The target is an archaeal thioredoxin: MIPLISPENIKKEERHRVFVWFTSPGCVPCRNLEPVMLRLYYHWRKKVDFLRISVDEYPEFAQENDITSVPTLVYYKDGKEVGRLDGIIKAEDIERLLKA

The starting binder is an antibody Fv: VH: QVQLQQSGAELVKPGASVKLSCKASGYTFKYLIIQWVKQRPGQGLEWIGEIFPIFGESNYNQKFKGKATLTVDTSSSTAYMQLSSLTSEDSAVYYCANLDNYSAYWGQGTTLTVSS VL: DVVMTQTPLSLPVSLGDQASISCRSSQSLLSSRGYNLLHWYLQKPGQSPKLLIYKVSNRASGVPDRFSGSGSGTDFTLKISRVEAEDLGVYFCSQIDYDPITFGGGTKLEIK

The site centres on a target helix carrying Leu38, Arg39, Tyr41, Tyr42, His43 and Arg45. It continues through Lys46, Lys47 and Val48 in a loop to Asp49 on a strand, with Met1 and the stretch from Glu13 to Arg17 nearby. The heavy chain covers the helix, while the light chain takes the loop and strand. Numbering runs sequentially along each chain, without an antibody scheme.

All structures and effects here are computed, and none is confirmed by experiment. Each mutant is compared with the parent, the best design up to that point.

The first mutant combines heavy-chain Y31D with light-chain K55P, and the model suggests that binding falls sharply. In the parent, Tyr31 lies against target Leu38 and hydrogen-bonds to Glu34, while Lys55 forms a salt bridge with target Asp49. The mutant has no reliable pose. Aspartate could repel Glu34, and proline cannot keep the salt bridge, so either edit may be responsible.

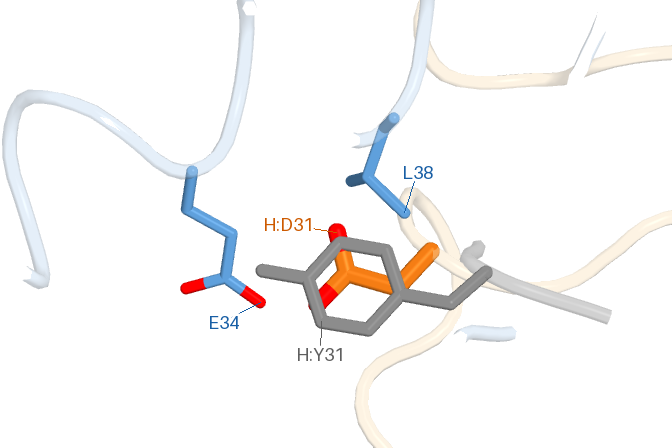
Heavy-chain Y31D near target Glu34 and Leu38, with the old side chain gray, the new one orange and target residues blue. Each close-up shows one of several predicted models, with close polar atoms joined by dashes; some don't hold up in repeat predictions, and the text doesn't count them.

With light-chain G34L and D99Y, predicted affinity comes out far behind the parent's. Gly34 only grazes target His16, but Asp99 pairs with target Lys46. The model cannot place this mutant with confidence. Losing the charge pair is a plausible cause, though the added bulk at either position may also matter.

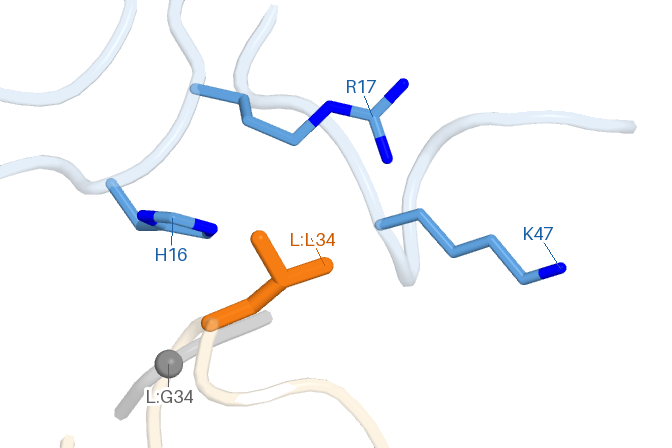
Light-chain G34L laid onto the parent's pose, near target His16, Arg17 and Lys47.

As a result of heavy-chain N59Y, much of the predicted affinity is lost. Asn59, in CDR-H2, makes only glancing contact with target Tyr42, and the mutant finds no dependable pose. A ring may be too large here, although the contacts cannot confirm that.

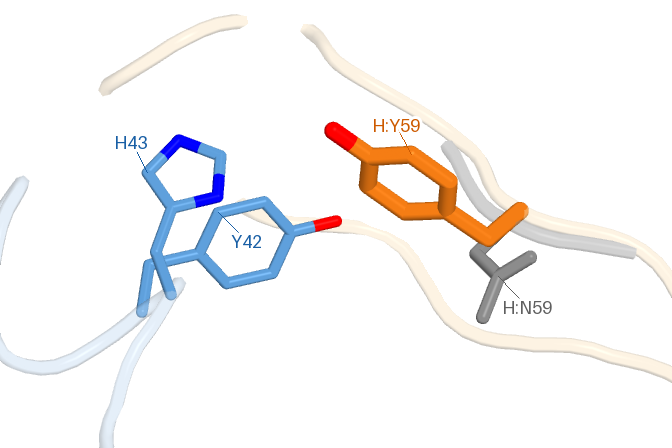
Heavy-chain N59Y laid onto the parent's pose, near target Tyr42 and His43.

The heavy-chain Q35Y mutant roughly parallels the parent in modelled binding. Gln35 has no stable partner on the target, and tyrosine just reaches Arg45. Heavy-chain Glu50 gains packing and a hydrogen bond with target Tyr42, but without a clear benefit, and the edit is not kept.

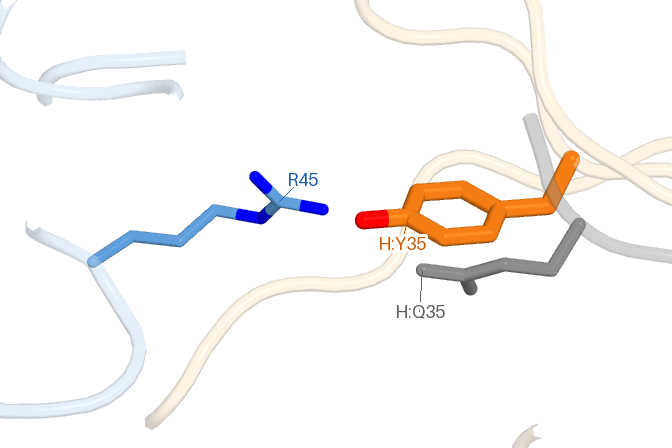
Heavy-chain Q35Y beside target Arg45.

According to the model, heavy-chain N59E likely has little effect on binding. Glutamate brushes target Tyr42 just as asparagine does, and heavy-chain Leu32 picks up contact with target Met1. Position 59 thus accepts a flexible polar side chain where it does not accept tyrosine. Asn59 stays.

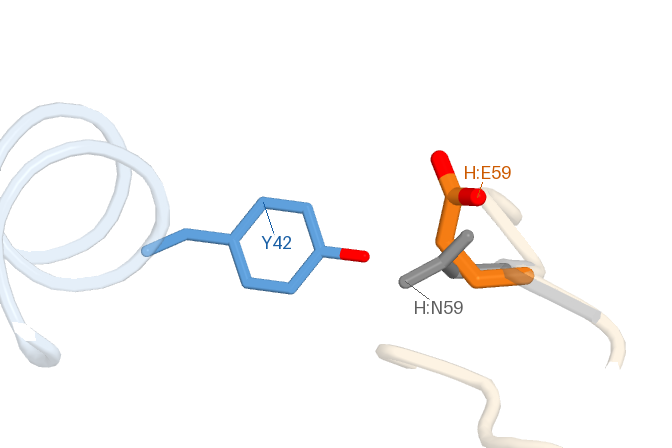
Heavy-chain N59E beside target Tyr42.

For heavy-chain F52Y with E57Y, computed affinity falls far short of the parent's. Phe52 nestles among target Leu38, Tyr41 and Tyr42, while Glu57 rests on Tyr42 and forms a salt bridge with Arg39. No trustworthy pose emerges. The pair adds a hydroxyl to a hydrophobic contact and removes a complementary charge, and we cannot separate these effects.

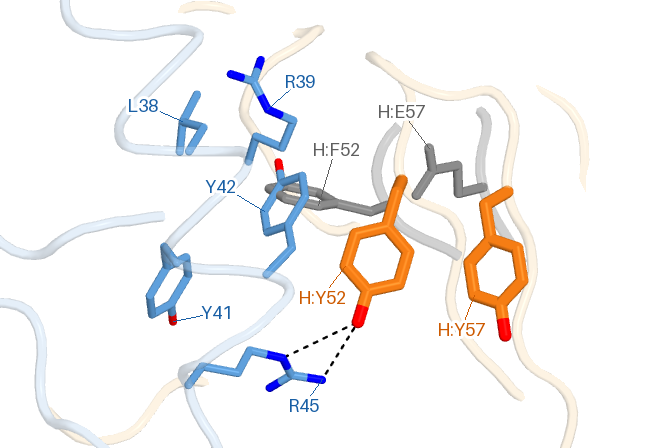
Heavy-chain F52Y and E57Y among target Leu38, Arg39, Tyr41, Tyr42 and Arg45.

With light-chain G34T, predicted affinity is essentially neither gained nor lost. Threonine packs against target His16 and Arg17, where glycine hardly reaches His16. There seems to be room for a small side chain, but extra contact is not automatically an improvement. The parent is unchanged.

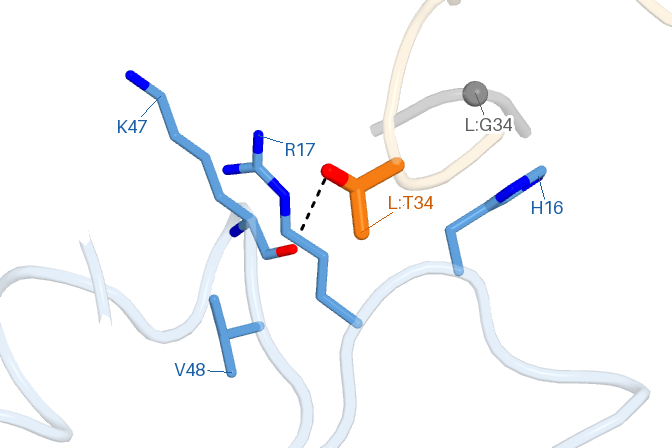
Light-chain G34T near target His16, Arg17, Lys47 and Val48.

The mutant with heavy-chain F52D and light-chain R33H underperforms the parent in predicted binding. Asp52 still touches target Tyr42 but gives up Leu38 and Tyr41, and heavy-chain Phe55 also leaves Leu38. In the parent, Arg33 lies along target Lys46, Lys47 and Val48, hydrogen-bonds to the backbone of Arg45 and Lys46, and pairs with Asp49. Histidine merely skims the lysines. Both edits thin the interface, and a new hydrogen bond from light-chain Tyr35 to the target Arg17 backbone apparently does not compensate.

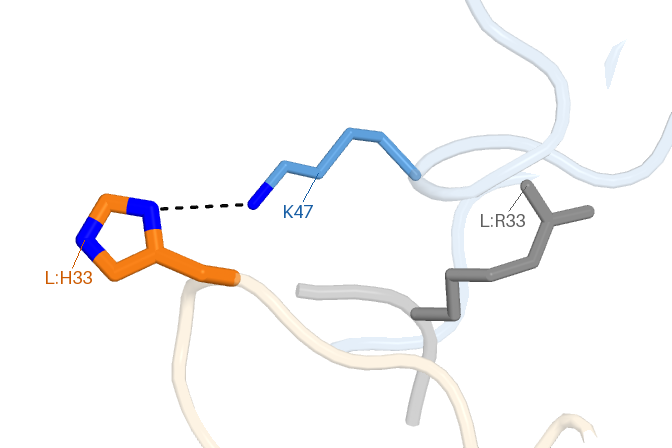
Light-chain R33H near target Lys47, with the parent laid onto the mutant's pose.

The model indicates that heavy-chain D100E likely enhances binding. The hydrogen bond from this CDR-H3 position to target Tyr41 fades to a light touch, and heavy-chain Asn101 loses its bond to target Asp49. In exchange, heavy-chain Glu50 packs against and hydrogen-bonds to target Tyr42, and heavy-chain Glu57 bonds to His43. The longer acid may let the heavy chain settle better on the helix, although Q35Y brings the same Glu50 contacts without a gain. This mutant becomes the parent.

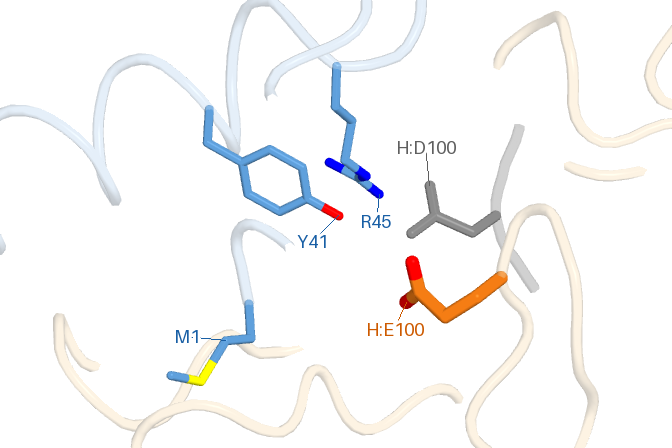
Heavy-chain D100E near target Met1, Tyr41 and Arg45.

Adding heavy-chain I54L and light-chain D97S gives a mutant whose predicted affinity comes out ahead. Leu54 packs against target Leu38, which isoleucine scarcely reaches, whereas Ser97 remains as marginal to target Lys46 as aspartate is. Heavy-chain Tyr27 loses its packing on target Met1, and light-chain Arg33 loses packing on Asp49 while keeping the salt bridge. Better hydrophobic fit is an appealing explanation, but neither edit is tested alone. Both are carried forward, and in this new parent heavy-chain Glu100 forms a salt bridge with target Arg45.

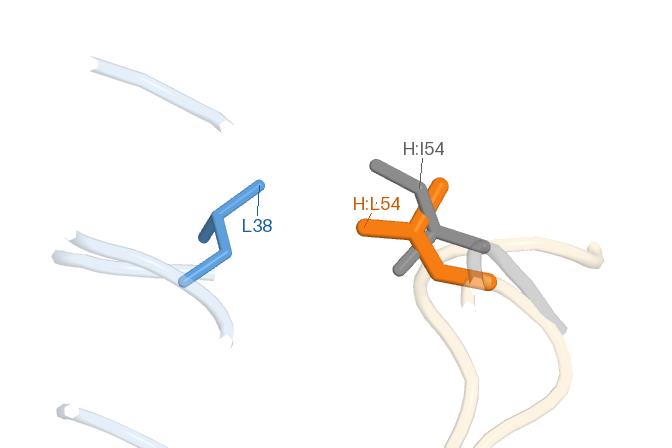
Heavy-chain I54L beside target Leu38.

Light-chain R33N costs predicted affinity. Asparagine only brushes target Lys46 and Lys47, giving up arginine's packing along the loop, its hydrogen bonds to the His16 and Arg45 backbone, and its salt bridge with Asp49. The pose shifts, and light-chain Ser32 lets go of the target Lys47 backbone. Since this edit stands alone, it is good evidence that Arg33 matters, probably through both its length and its charge.

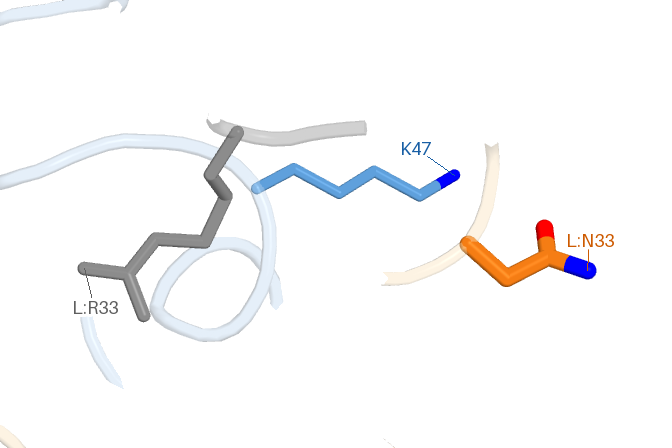
Light-chain R33N near target Lys47, with the parent laid onto the mutant's pose.

With heavy-chain S103A and light-chain I101D, modelled binding trails the parent's by a wide margin. Position 103 has no lasting target contact before or after. Asp101 turns a faint contact with target Lys46 into a salt bridge, which looks attractive in isolation. However, target Arg45 loses its contacts with heavy-chain Ile33 and Glu100, and heavy-chain Glu50 loses its hydrogen bond to Tyr42. The new charge pair may be worth less than these contacts on the helix.

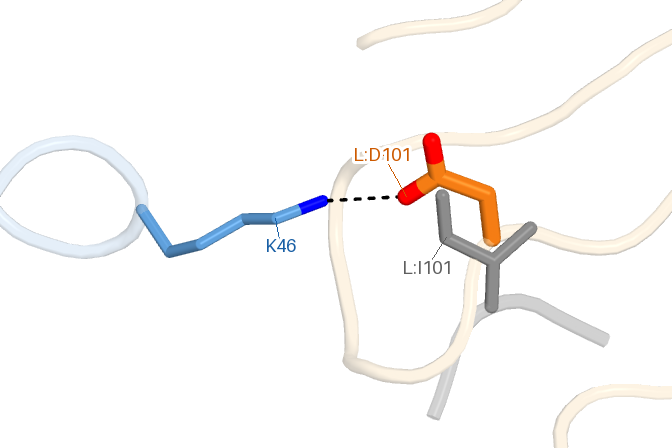
Light-chain I101D beside target Lys46.

The model expects heavy-chain E50D with L54E to diminish binding greatly. Asp50 preserves glutamate's interactions with target Tyr42 and Arg45. Glu54, in contrast, abandons target Leu38 and only grazes Pro35. Suspicion falls on placing a charge at a hydrophobic contact, though a cost from shortening residue 50 is not excluded.

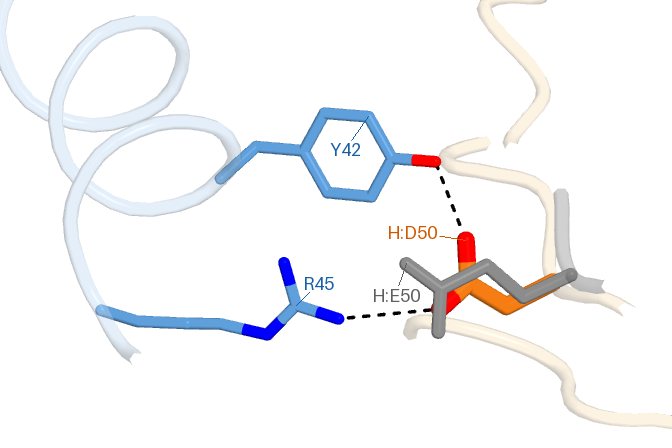
Heavy-chain E50D near target Tyr42 and Arg45.

For heavy-chain Y31F with F52Y, predicted affinity ends up far behind. Phe31 trades target Met1 for Glu34 and Pro35 while keeping Leu38, and Tyr52 adds Leu38 to its contact with Tyr42. Yet heavy-chain Leu54 and Phe55 both come off Leu38, and heavy-chain Ile33 comes off Arg45. Even these conservative swaps seem to disturb how the neighbours pack. F52Y is shared with an earlier poor mutant, but is never isolated.

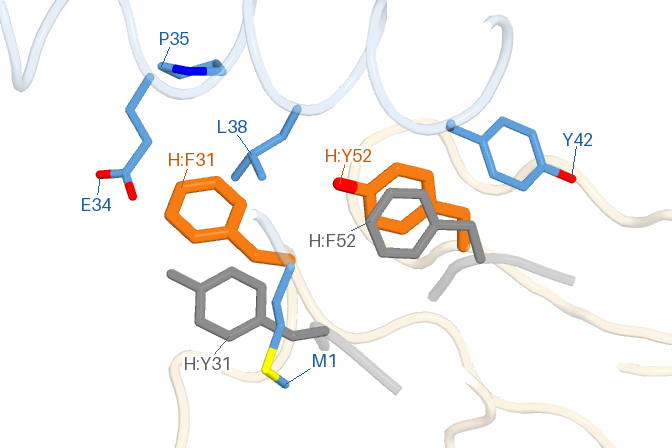
Heavy-chain Y31F and F52Y among target Met1, Glu34, Pro35, Leu38 and Tyr42.

As a result of heavy-chain E100N and light-chain R33N, a great deal of predicted affinity is lost. Neutral Asn100 gives up the salt bridge to target Arg45 and barely reaches Met1 and Tyr41. Asn33 retains just a faint contact with target Lys47, and the pose again moves. The drop is larger than with R33N alone, which suggests that the acid at position 100 makes its own contribution.

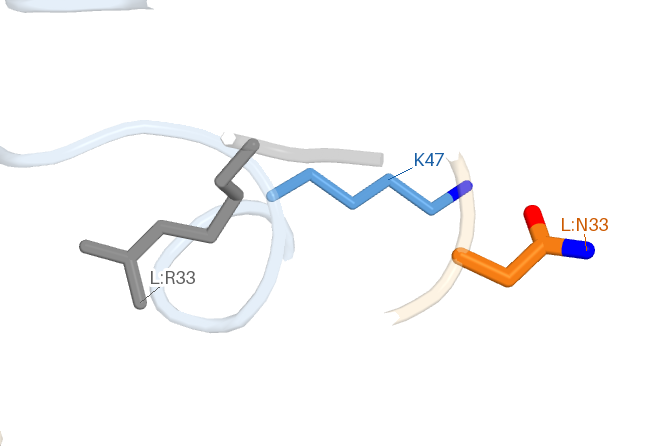
Light-chain R33N, one of this mutant's edits, near target Lys47, with the parent laid onto the mutant's pose.

The heavy-chain Y27R mutant is predicted to bind far less well than the parent. Arginine packs against target Met1, which tyrosine only grazes, while heavy-chain Phe55 loses target Leu38. These small contact changes do not explain so large a drop.

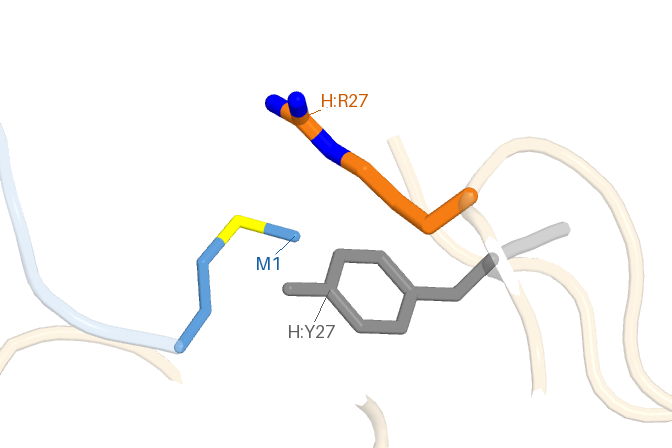
Heavy-chain Y27R beside target Met1.

The best design overall carries heavy-chain I54L and D100E with light-chain D97S. Its interface is modelled with confidence, and it is predicted to bind far better than the starting Fv: VH: QVQLQQSGAELVKPGASVKLSCKASGYTFKYLIIQWVKQRPGQGLEWIGEIFPLFGESNYNQKFKGKATLTVDTSSSTAYMQLSSLTSEDSAVYYCANLENYSAYWGQGTTLTVSS VL: DVVMTQTPLSLPVSLGDQASISCRSSQSLLSSRGYNLLHWYLQKPGQSPKLLIYKVSNRASGVPDRFSGSGSGTDFTLKISRVEAEDLGVYFCSQISYDPITFGGGTKLEIK

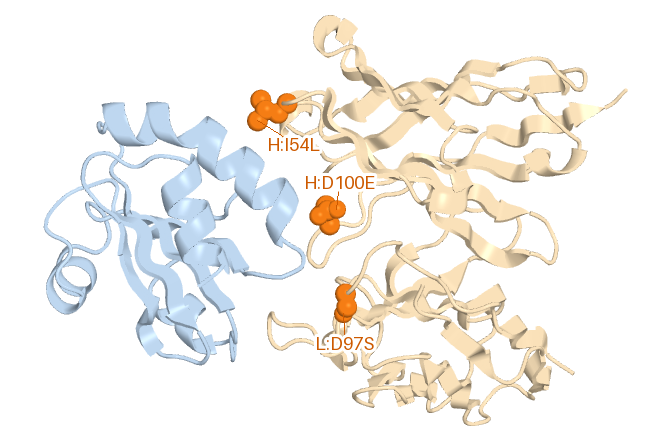
The final complex, with the target pale blue, the binder pale orange and the side chains that differ from the start as orange spheres.

The predictions favor hydrophobic cover on the target helix, flanked by acids. Heavy-chain Tyr31, Leu54 and Phe55 cover target Leu38, while heavy-chain Ile33 and Phe52 pack on Tyr42. Heavy-chain Glu50 and Glu100 pair with target Arg45, and Glu57 with Arg39. At position 100, glutamate is preferred to the shorter aspartate.

On the light chain, the predictions favor the long, positive Arg33, which lies along the target loop and reaches Asp49. It is supported by Ser32 and Tyr35, which hydrogen-bond to the target Lys47 backbone and Asp49 respectively, and by Asp99 and Lys55, which pair with target Lys46 and Glu13.

The predictions argue against shortening light-chain Arg33 and against tyrosine at heavy-chain 59 or arginine at heavy-chain 27. Less certainly, because the edits come in pairs, they discourage acids at heavy-chain 31, 52 and 54, tyrosine at heavy-chain 52, and removing the existing salt bridges. A new contact at the rim appears to be worth little unless the contacts around Leu38, Tyr42 and Arg45 survive.